# Side-chain swaps in a minibinder against a DUF2017 protein

How does a small protein grip a surface where aspartates and glutamates lie among leucines and arginines? Charged groups are costly to pull out of water without a partner, while hydrophobic groups favor burial. That is the problem posed by this site on a DUF2017 domain-containing protein from Actinomycetota.

Target sequence: MSDPASPADDHSDAGGFQQALSAKLSRNRELDQQRQQAEKEMDRAQREAAERDAEEARRQQVARDERHAELVAGLRSAAEQLKAADSTAFVVRLGFTESGEEYIAKISTRGLTPARSLFVELDHDDDEVLARWHSDLGDALELWRLLEVTPDMLQHLVLQAADQELWASLERPPAFPGDEAALPEDEAAS

Starting minibinder, 65 residues: GKRPFSNLIDAKGNLEIDEEAIGKPSEKVARIILSMVEKADLKNTPPEKIERVKAALREAIKAKQ

Computed backbone of the complex, before any changes:
């Protein structure tokens, strides 16, 4: 008469192992849930970082678009004023290229010594501002990103092109605006 | 000086380009620089330097096409 209803030992052994097994498996599930929560938190942090990066890129693109328009307007204005002021001594050409992607100004002297030519190109798509001197004193080129240049810097270039006394005193083309190392900090000869 | 192209070619025919900066410009700018070097009277520049600079500019242009 060995009915399963009799020994408490059978139920105690089976219940003790099953409780221990259940406790182990429950802890395994808890650890898995903790790991899954940590992964979810990390994924959220990565997504938020990517969103911040995308937003910054959009802000920079808007700033570049606005700066390019600013630079075009400033360069056009300065070059047109020089042309109006003295078209005998300065040949001024300006406008967009055929593609419409770049705005160009070229200012050349006529009959002045040293002879000099300023070329400026504002390239929206390549995020480039090119300035170039071609002159009796040599050639020089500067390359900026759009956000590194202000309309005042372009006005300064146009004024340098027109400044006969400056050019008569130089042995090389003048320093480009914004070049702190090339600007006279304090001329030793002064 | 400090700017890579601020003293590109002097009045005496010296090529003073910063050769380490040749790869930085866009293809269009690199073509402009190459044209300037090809047209200049570089009479005080060693021929091997002229050819080295032209070759580097051509390689930079190819890399950007």
């Amino acid at each position: 008469m060995s009915d399963p209803a009799s020994p408490a030992d059978d139920h105690s052994d089976a219940g003790g192992f099953q409780q221990a097994l259940s406790a182990k498996l429950s802890r395994n599930r808890e650890l898995d849930q903790q790991r899954q929560q940590a992964e979810k938190e990390m994924d959220r942090a990565q997504r938020e970082a990517a969103e911040r990066d995308a937003e910054e890129a959009r802000r920079q693109q808007v700033a570049r678009d606005e700066r390019h328009a600013e630079l075009v307007a400033g360069l056009r204005s300065a070059a047109e004023q020089l042309k109006a002021a003295d078209s005998t001594a300065f040949v001024v050409r300006l406008g967009f290229t055929e593609s419409g992607e770049e705005y160009i100004a070229k200012i050349s002297t006529r009959g002045l010594t040293p002879a000099r030519s300023l070329f400026v190109e504002l390239d929206h798509d390549d995020d480039e501002v090119l300035a170039r001197w071609h002159s009796d004193l040599g050639d020089a080129l500067e390359l900026w990103r759009l956000l590194e240049v202000t309309p005042d810097m372009l006005q300064h270039l146009v004024l340098q092109a027109a400044d006969q006394e400056l050019w008569a005193s130089l042995e090389r083309p003048p320093a480009f605006p914004g070049d702190e190392a090339a600007l006279p900090e304090d001329e030793a000869a002064s | 000086g400090k700017r890579p192209f601020s003293n590109l070619i002097d009045a005496k025919g010296n090529l003073e380009i910063d050769e380490e900066a040749i790869g930085k410009p866009s293809e269009k700018v690199a073509r402009i620089i190459l044209s300037m070097v090809e047209k200049a009277d570089l009479k005080n520049t060693p021929p091997e330097k002229i050819e080295r600079v032209k070759a580097a500019l051509r390689e930079a242009i190819k890399a950007k096409q």

All structures here, and the effects of all swaps, are inferred by computation rather than measured. Each mutant is made from the best design so far, the incumbent, and compared with it. Residues cited with numbers above 100 belong to the target, and the rest to the binder.

## A11L and I32V

Binder Ala11 sits in a loop and Ile32 in the first helix. The starting design cannot be placed reliably on the target, so their partners are unknown. With both swaps, the binder is predicted to perform like the incumbent. Its placement stays uncertain, and neither swap is kept.

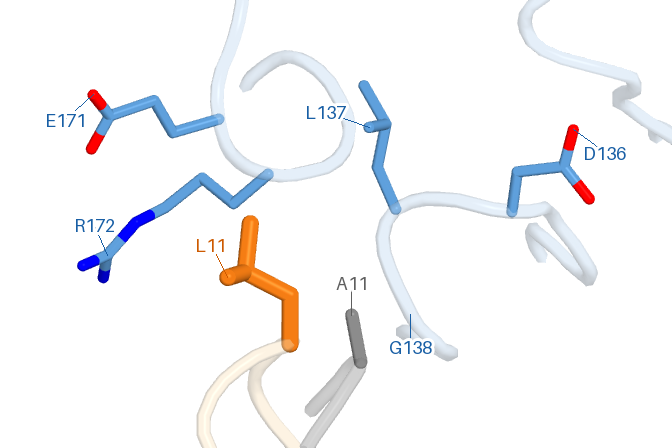
A11L, with the old side chain in gray, the new in orange, and target residues including Asp136, Leu137 and Arg172 in blue. Throughout, dashed lines are the polar contacts of just the one model drawn; only those that persist from model to model count as bonds in the text.

## K28T and V29R

Lys28 and Val29, neighbors in the first helix, have no assignable partners. As far as predicted binding goes, removing the charge at one and adding a charge at the other is detrimental. No dependable pose emerges to explain why.

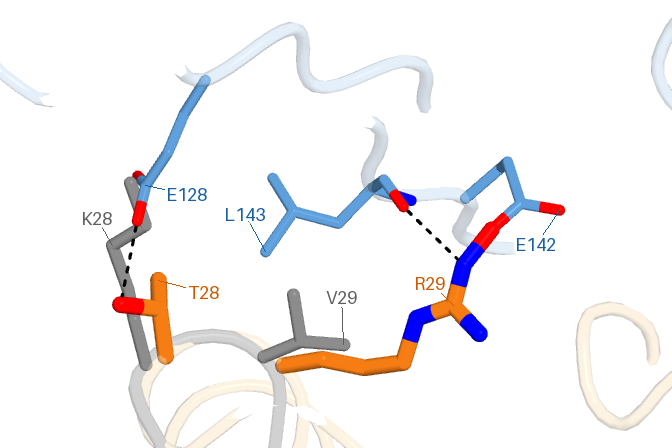
K28T and V29R near target Glu128, Glu142 and Leu143, with the old binder laid onto the new pose.

## A11K and I33W

Loop residue Ala11 gains a charge and helical Ile33 becomes a bulky aromatic; neither has known contacts. Swapped into the incumbent, the pair impairs modelled binding. The complex remains too uncertain to suggest a cause.

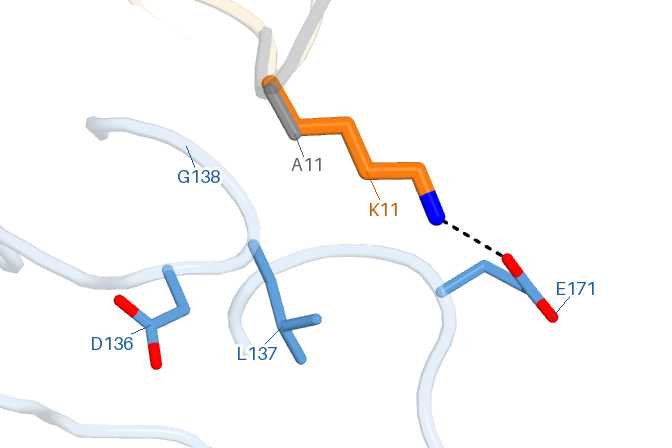
A11K with target Asp136, Leu137, Gly138 and Glu171.

## F5Y and E16K

Phe5, in the first strand, gains a hydroxyl, and Glu16, in the second, reverses charge. Their original partners are unresolved. For this mutant, the computed strength of binding stays about level. It still has no settled position, and the incumbent stands.

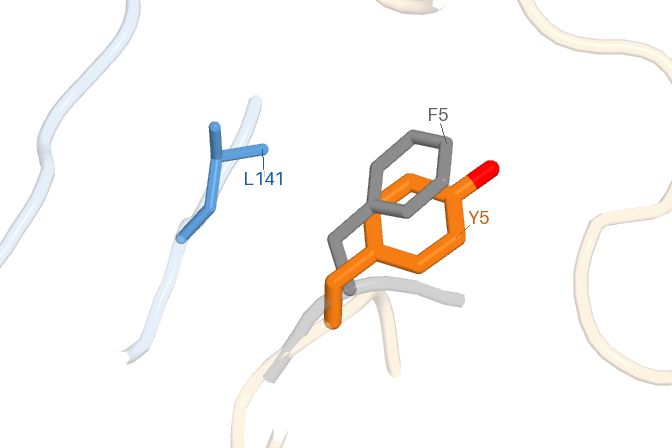
F5Y beside target Leu141.

## K2Y and F5Y

Tyrosines replace Lys2, in the N-terminal loop, and strand residue Phe5, both without established contacts. The mutant is expected to keep roughly the incumbent's affinity. Again no trustworthy pose appears, so the starting sequence carries on.

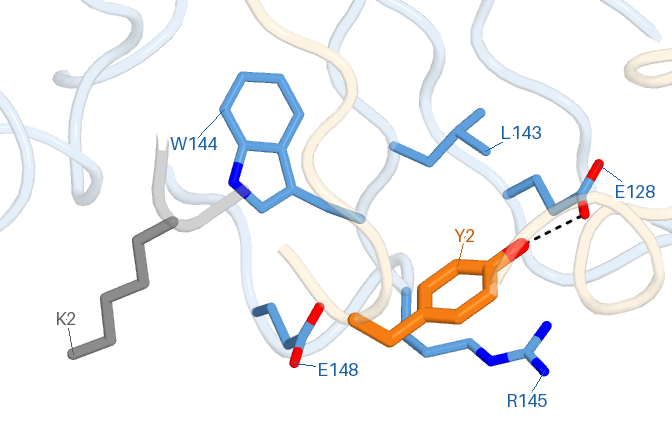
K2Y near target Trp144, Arg145 and Glu148, with the old binder laid onto the new pose.

## R3N and N7Q

Arg3 precedes the first strand and Asn7 lies within it, neither with a defined partner. In the prediction, this mutant binds more strongly than the incumbent, and both swaps are carried forward.

There is now an interface to read. Asn3 rests against target Glu142 and hydrogen-bonds to it, to Asp179 and to the backbone of Leu141. Gln7 lies against target Arg172. Amides can both donate and accept hydrogen bonds, which may help seat this segment, but the two swaps cannot be credited separately.

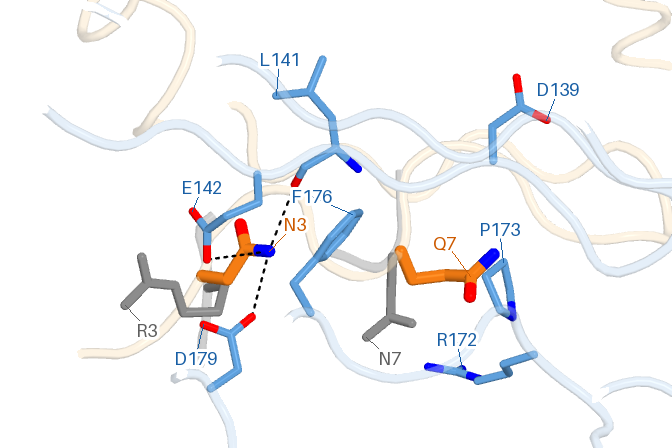
R3N and N7Q among target Leu141, Glu142, Arg172 and Asp179.

## P4I and I9N

In the first strand, Pro4 makes no consistent target contact, while Ile9 touches target Asp139 and shares a backbone hydrogen bond with it. The mutant is predicted to outperform the incumbent by a wide margin, and takes its place with both swaps.

The pose shifts. Ile4 pairs its backbone with target Leu143 and nestles against Leu143, Trp144 and Arg145; Asn9 retains only the backbone bond to Asp139. Binder Gly1 and Lys2 gain hydrogen bonds to target Glu148, and Asn3 meets Trp144. In exchange, Asn3 and Phe5 lose their bonds to the Leu141 backbone, and Leu8 its bond to Asp139.

Proline lacks the backbone NH used in strand pairing, so replacing it plausibly extends the pairing while adding hydrophobic contact. A contribution from I9N cannot be excluded.

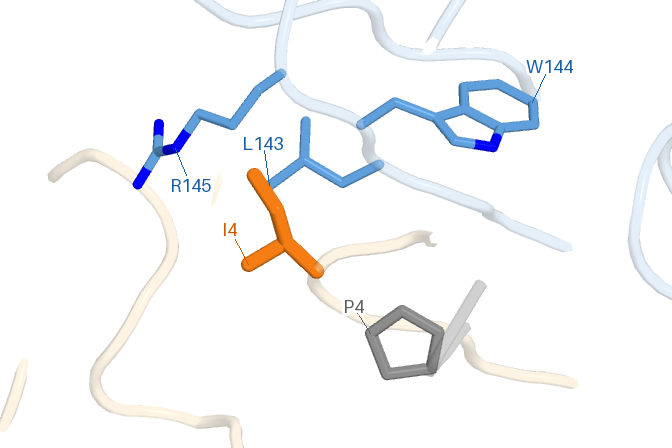
P4I with target Leu143, Trp144 and Arg145, the old binder laid onto the new pose.

## A11V and I32S

Loop residue Ala11 touches target Leu137, and Ile32 leans from the first helix onto target Arg132. For this mutant, the predicted strength of binding shrinks sharply, and a reliable pose is lost. Serine may be too small and polar to cover arginine's hydrocarbon stem, or branched valine may crowd the loop. Both swaps are discarded.

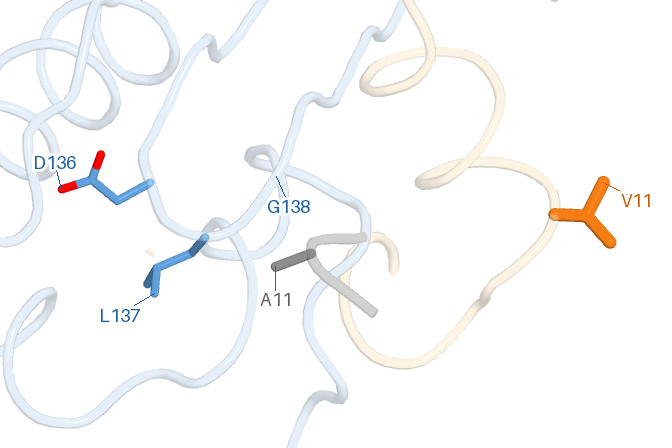
A11V near target Asp136, Leu137 and Gly138, with the mutant laid onto the earlier pose.

## N3R and K62E

Asn3 hydrogen-bonds to target Glu142 and contacts both it and Trp144. Lys62, in the second helix, has no stable partner on the target. The mutant is expected to retain about the incumbent's affinity and is not adopted.

Arg3 forms salt bridges with Glu142 and Asp179 but gives up Trp144, perhaps an even trade, while Glu62 stays unengaged. Since arginine is the original residue, Asn3 appears dispensable in this background.

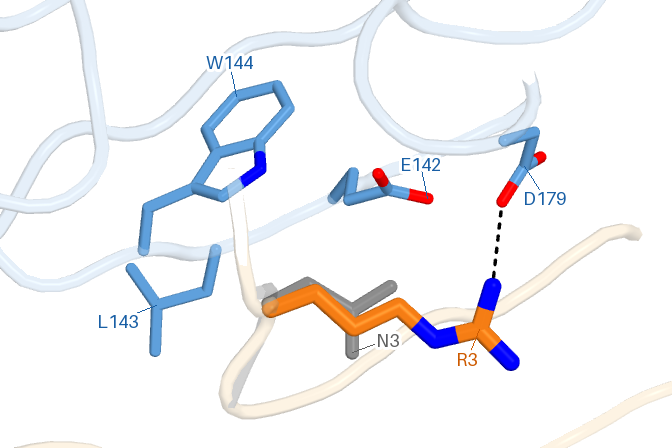
N3R with target Glu142, Leu143, Trp144 and Asp179.

## K2R and N9L

Loop residue Lys2 and strand residue Asn9 use their backbones to hydrogen-bond with target Glu148 and Asp139, respectively. As modelled, the mutant binds about as strongly as the incumbent, which stays.

Both bonds survive, although binder Met36 loses touch with Asp139. Contacts made through the main chain probably explain why these side chains can vary.

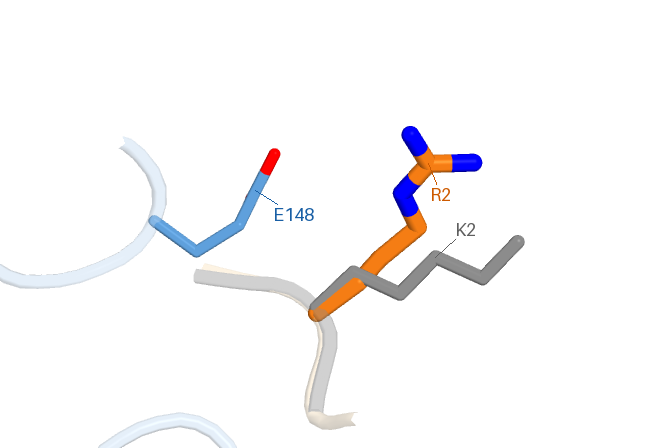
K2R beside target Glu148.

## N3R and I4L

Asn3 engages target Glu142 and Trp144, while Ile4 pairs with Leu143 and lies against Leu143, Trp144 and Arg145. With these swaps, the binder's computed performance resembles the incumbent's, and neither is kept.

Arg3 again bridges to Glu142 and Asp179, and binder Ser6 gains a hydrogen bond to Glu142. Leu4 lets go of Trp144 but preserves the backbone bond and the other packing, apparently enough to stand in for isoleucine.

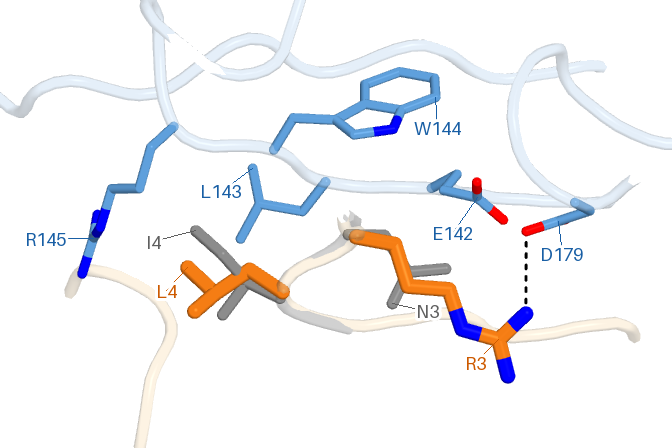
N3R and I4L among target Glu142, Leu143, Trp144, Arg145 and Asp179.

## F5I and Q7L

Along the first strand, Phe5 covers target Leu141 and Leu143 and pairs with the Leu143 backbone; Gln7 pairs with that of Leu141. For predicted binding, the swaps are neutral, leaving the incumbent in place.

Both backbone bonds persist. Ile5 reaches only Leu143, but Leu7 now contacts Leu141, possibly making up for the missing ring. Binder Val29 also parts from target Leu130.

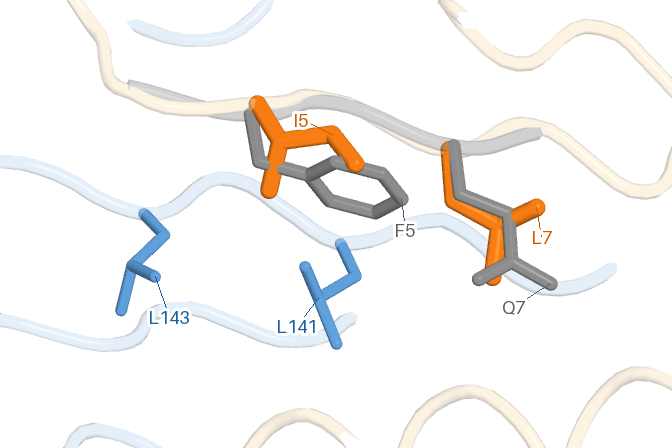
F5I and Q7L with target Leu141 and Leu143.

## I4V and K24Y

Ile4 holds the target stretch from Leu143 to Arg145, whereas loop residue Lys24 only grazes target Glu128 and Arg145. Introduced into the incumbent, these swaps severely impair modelled binding.

Val4 merely brushes Leu143, without the backbone bond, and Asn3 loses Trp144. Tyr24 packs against and hydrogen-bonds to Arg145, so new contacts alone do not ensure a better design. Valine may be too short for a place that isoleucine and leucine fill, or tyrosine may displace the strand from Arg145.

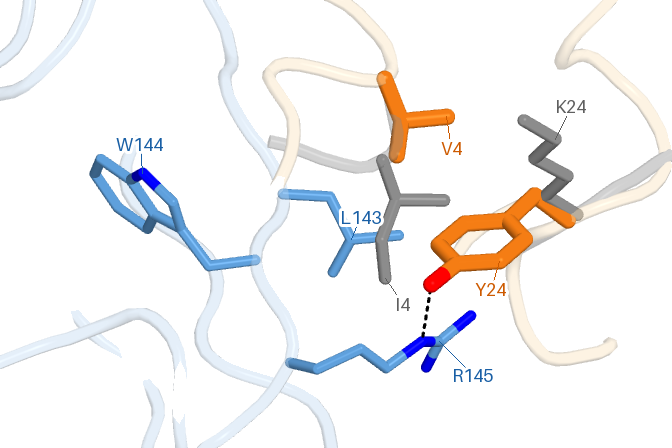
I4V and K24Y near target Leu143, Trp144 and Arg145.

## F5S and S26R

Phe5 spans target Leu141 and Leu143. Ser26, in the loop before the first helix, touches target Asp126 and hydrogen-bonds to Glu128 through backbone and side chain. For this mutant, computed binding strength falls steeply, and its position becomes uncertain.

Serine at position 5 would leave the leucines uncovered, and arginine at 26 may not fit despite its complementary charge. Either could account for the loss.

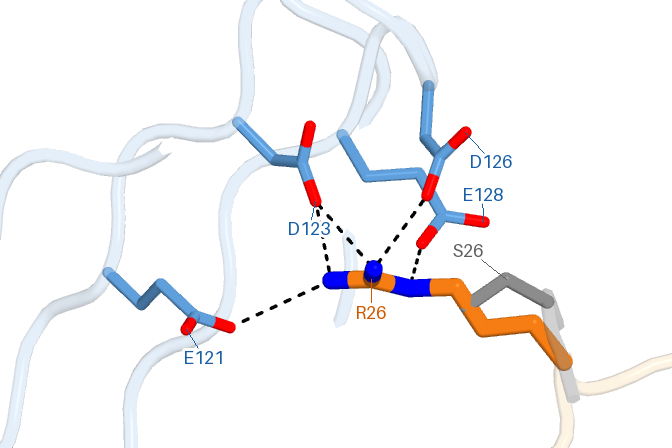
S26R among target Glu121, Asp123, Asp126 and Glu128.

## S26L and I32V

Ser26 sits against target Asp126 and Glu128, and Ile32 against Arg132. The mutant is predicted to lose a great deal of affinity, and it cannot be placed with confidence.

Leucine, like arginine, is bulkier than serine and lacks its hydroxyl, suggesting that Glu128 favors a small hydrogen-bonding partner. Yet Ile32 is also shortened here, as in the A11V and I32S mutant, so the blame remains unassigned.

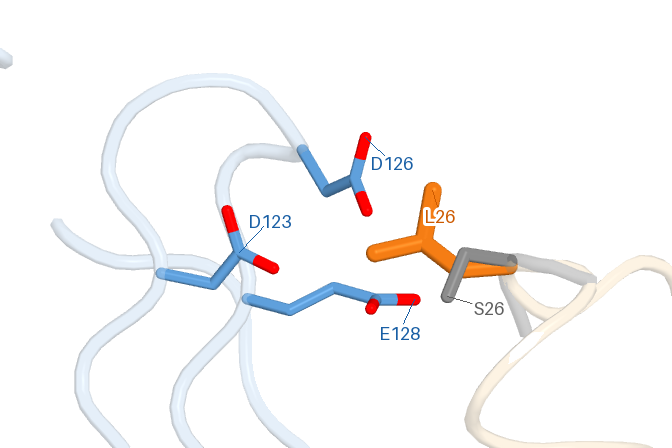
S26L near target Asp123, Asp126 and Glu128, with the mutant laid onto the earlier pose.

## K2N and L8W

The Lys2 backbone bonds to target Glu148, and strand residue Leu8 rests on target Arg172 and Pro173. This mutant is modelled to bind about as strongly as the incumbent and does not replace it.

Trp8 spreads across target Ala140, Arg172, Ala175 and Phe176, while binder Ser6 meets Glu142 and Lys12 forms a salt bridge with Glu171. However, Asn2 only skims Trp144 and Glu148, Gly1 loses its bond to Glu148, Asp10 its bridge to Arg172, and Met36 its contact with Asp139. Gains and losses seem to cancel.

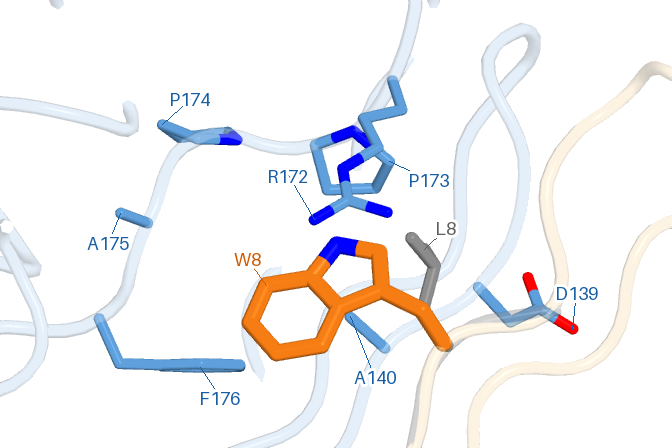
L8W with target Ala140, Arg172, Pro173, Ala175 and Phe176.

## The resulting design

The best design overall carries R3N, P4I, N7Q and I9N. It is predicted to bind far better than the start, with a confidently modelled interface.

Final sequence: GKNIFSQLNDAKGNLEIDEEAIGKPSEKVARIILSMVEKADLKNTPPEKIERVKAALREAIKAKQ

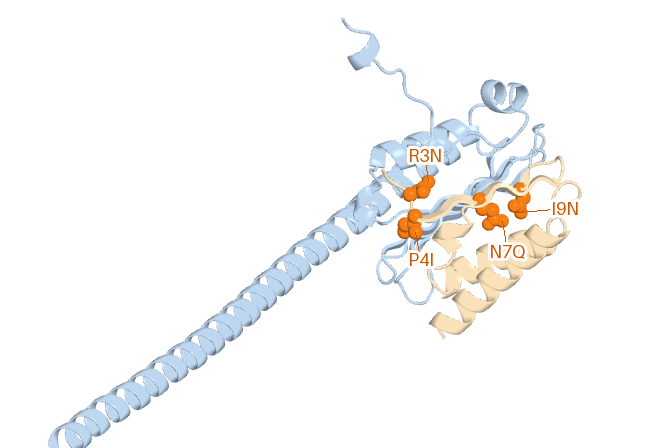
The whole final complex, with the target pale blue, the binder pale orange, and side chains that differ from the start as orange spheres.

## What this target wants from a binder

The predictions favor a binder strand whose backbone, at positions 4, 5, 7 and 9, pairs with target Leu143, Leu141 and Asp139. They favor isoleucine or leucine at 4, and hydrophobic cover for the target leucines from Phe5, or from Ile5 together with Leu7. Positions 2, 8 and 9 accept some variety, and position 3 takes asparagine or arginine beside target Glu142.

In the favored pose, binder Val29, Ile32, Ile33 and Met36 add a hydrophobic helical face, and small, polar Ser26 meets target Glu128. Lys28 bridges to target Glu102, Glu121 and Asp123, while Asp10 and Glu16 pair with target Arg172.

The predictions argue against proline or valine at 4, serine at 5, bulky residues at 26 and smaller ones at 32. Each warning comes from paired swaps, so the accompanying changes, including valine at 11 and tyrosine at 24, deserve caution too.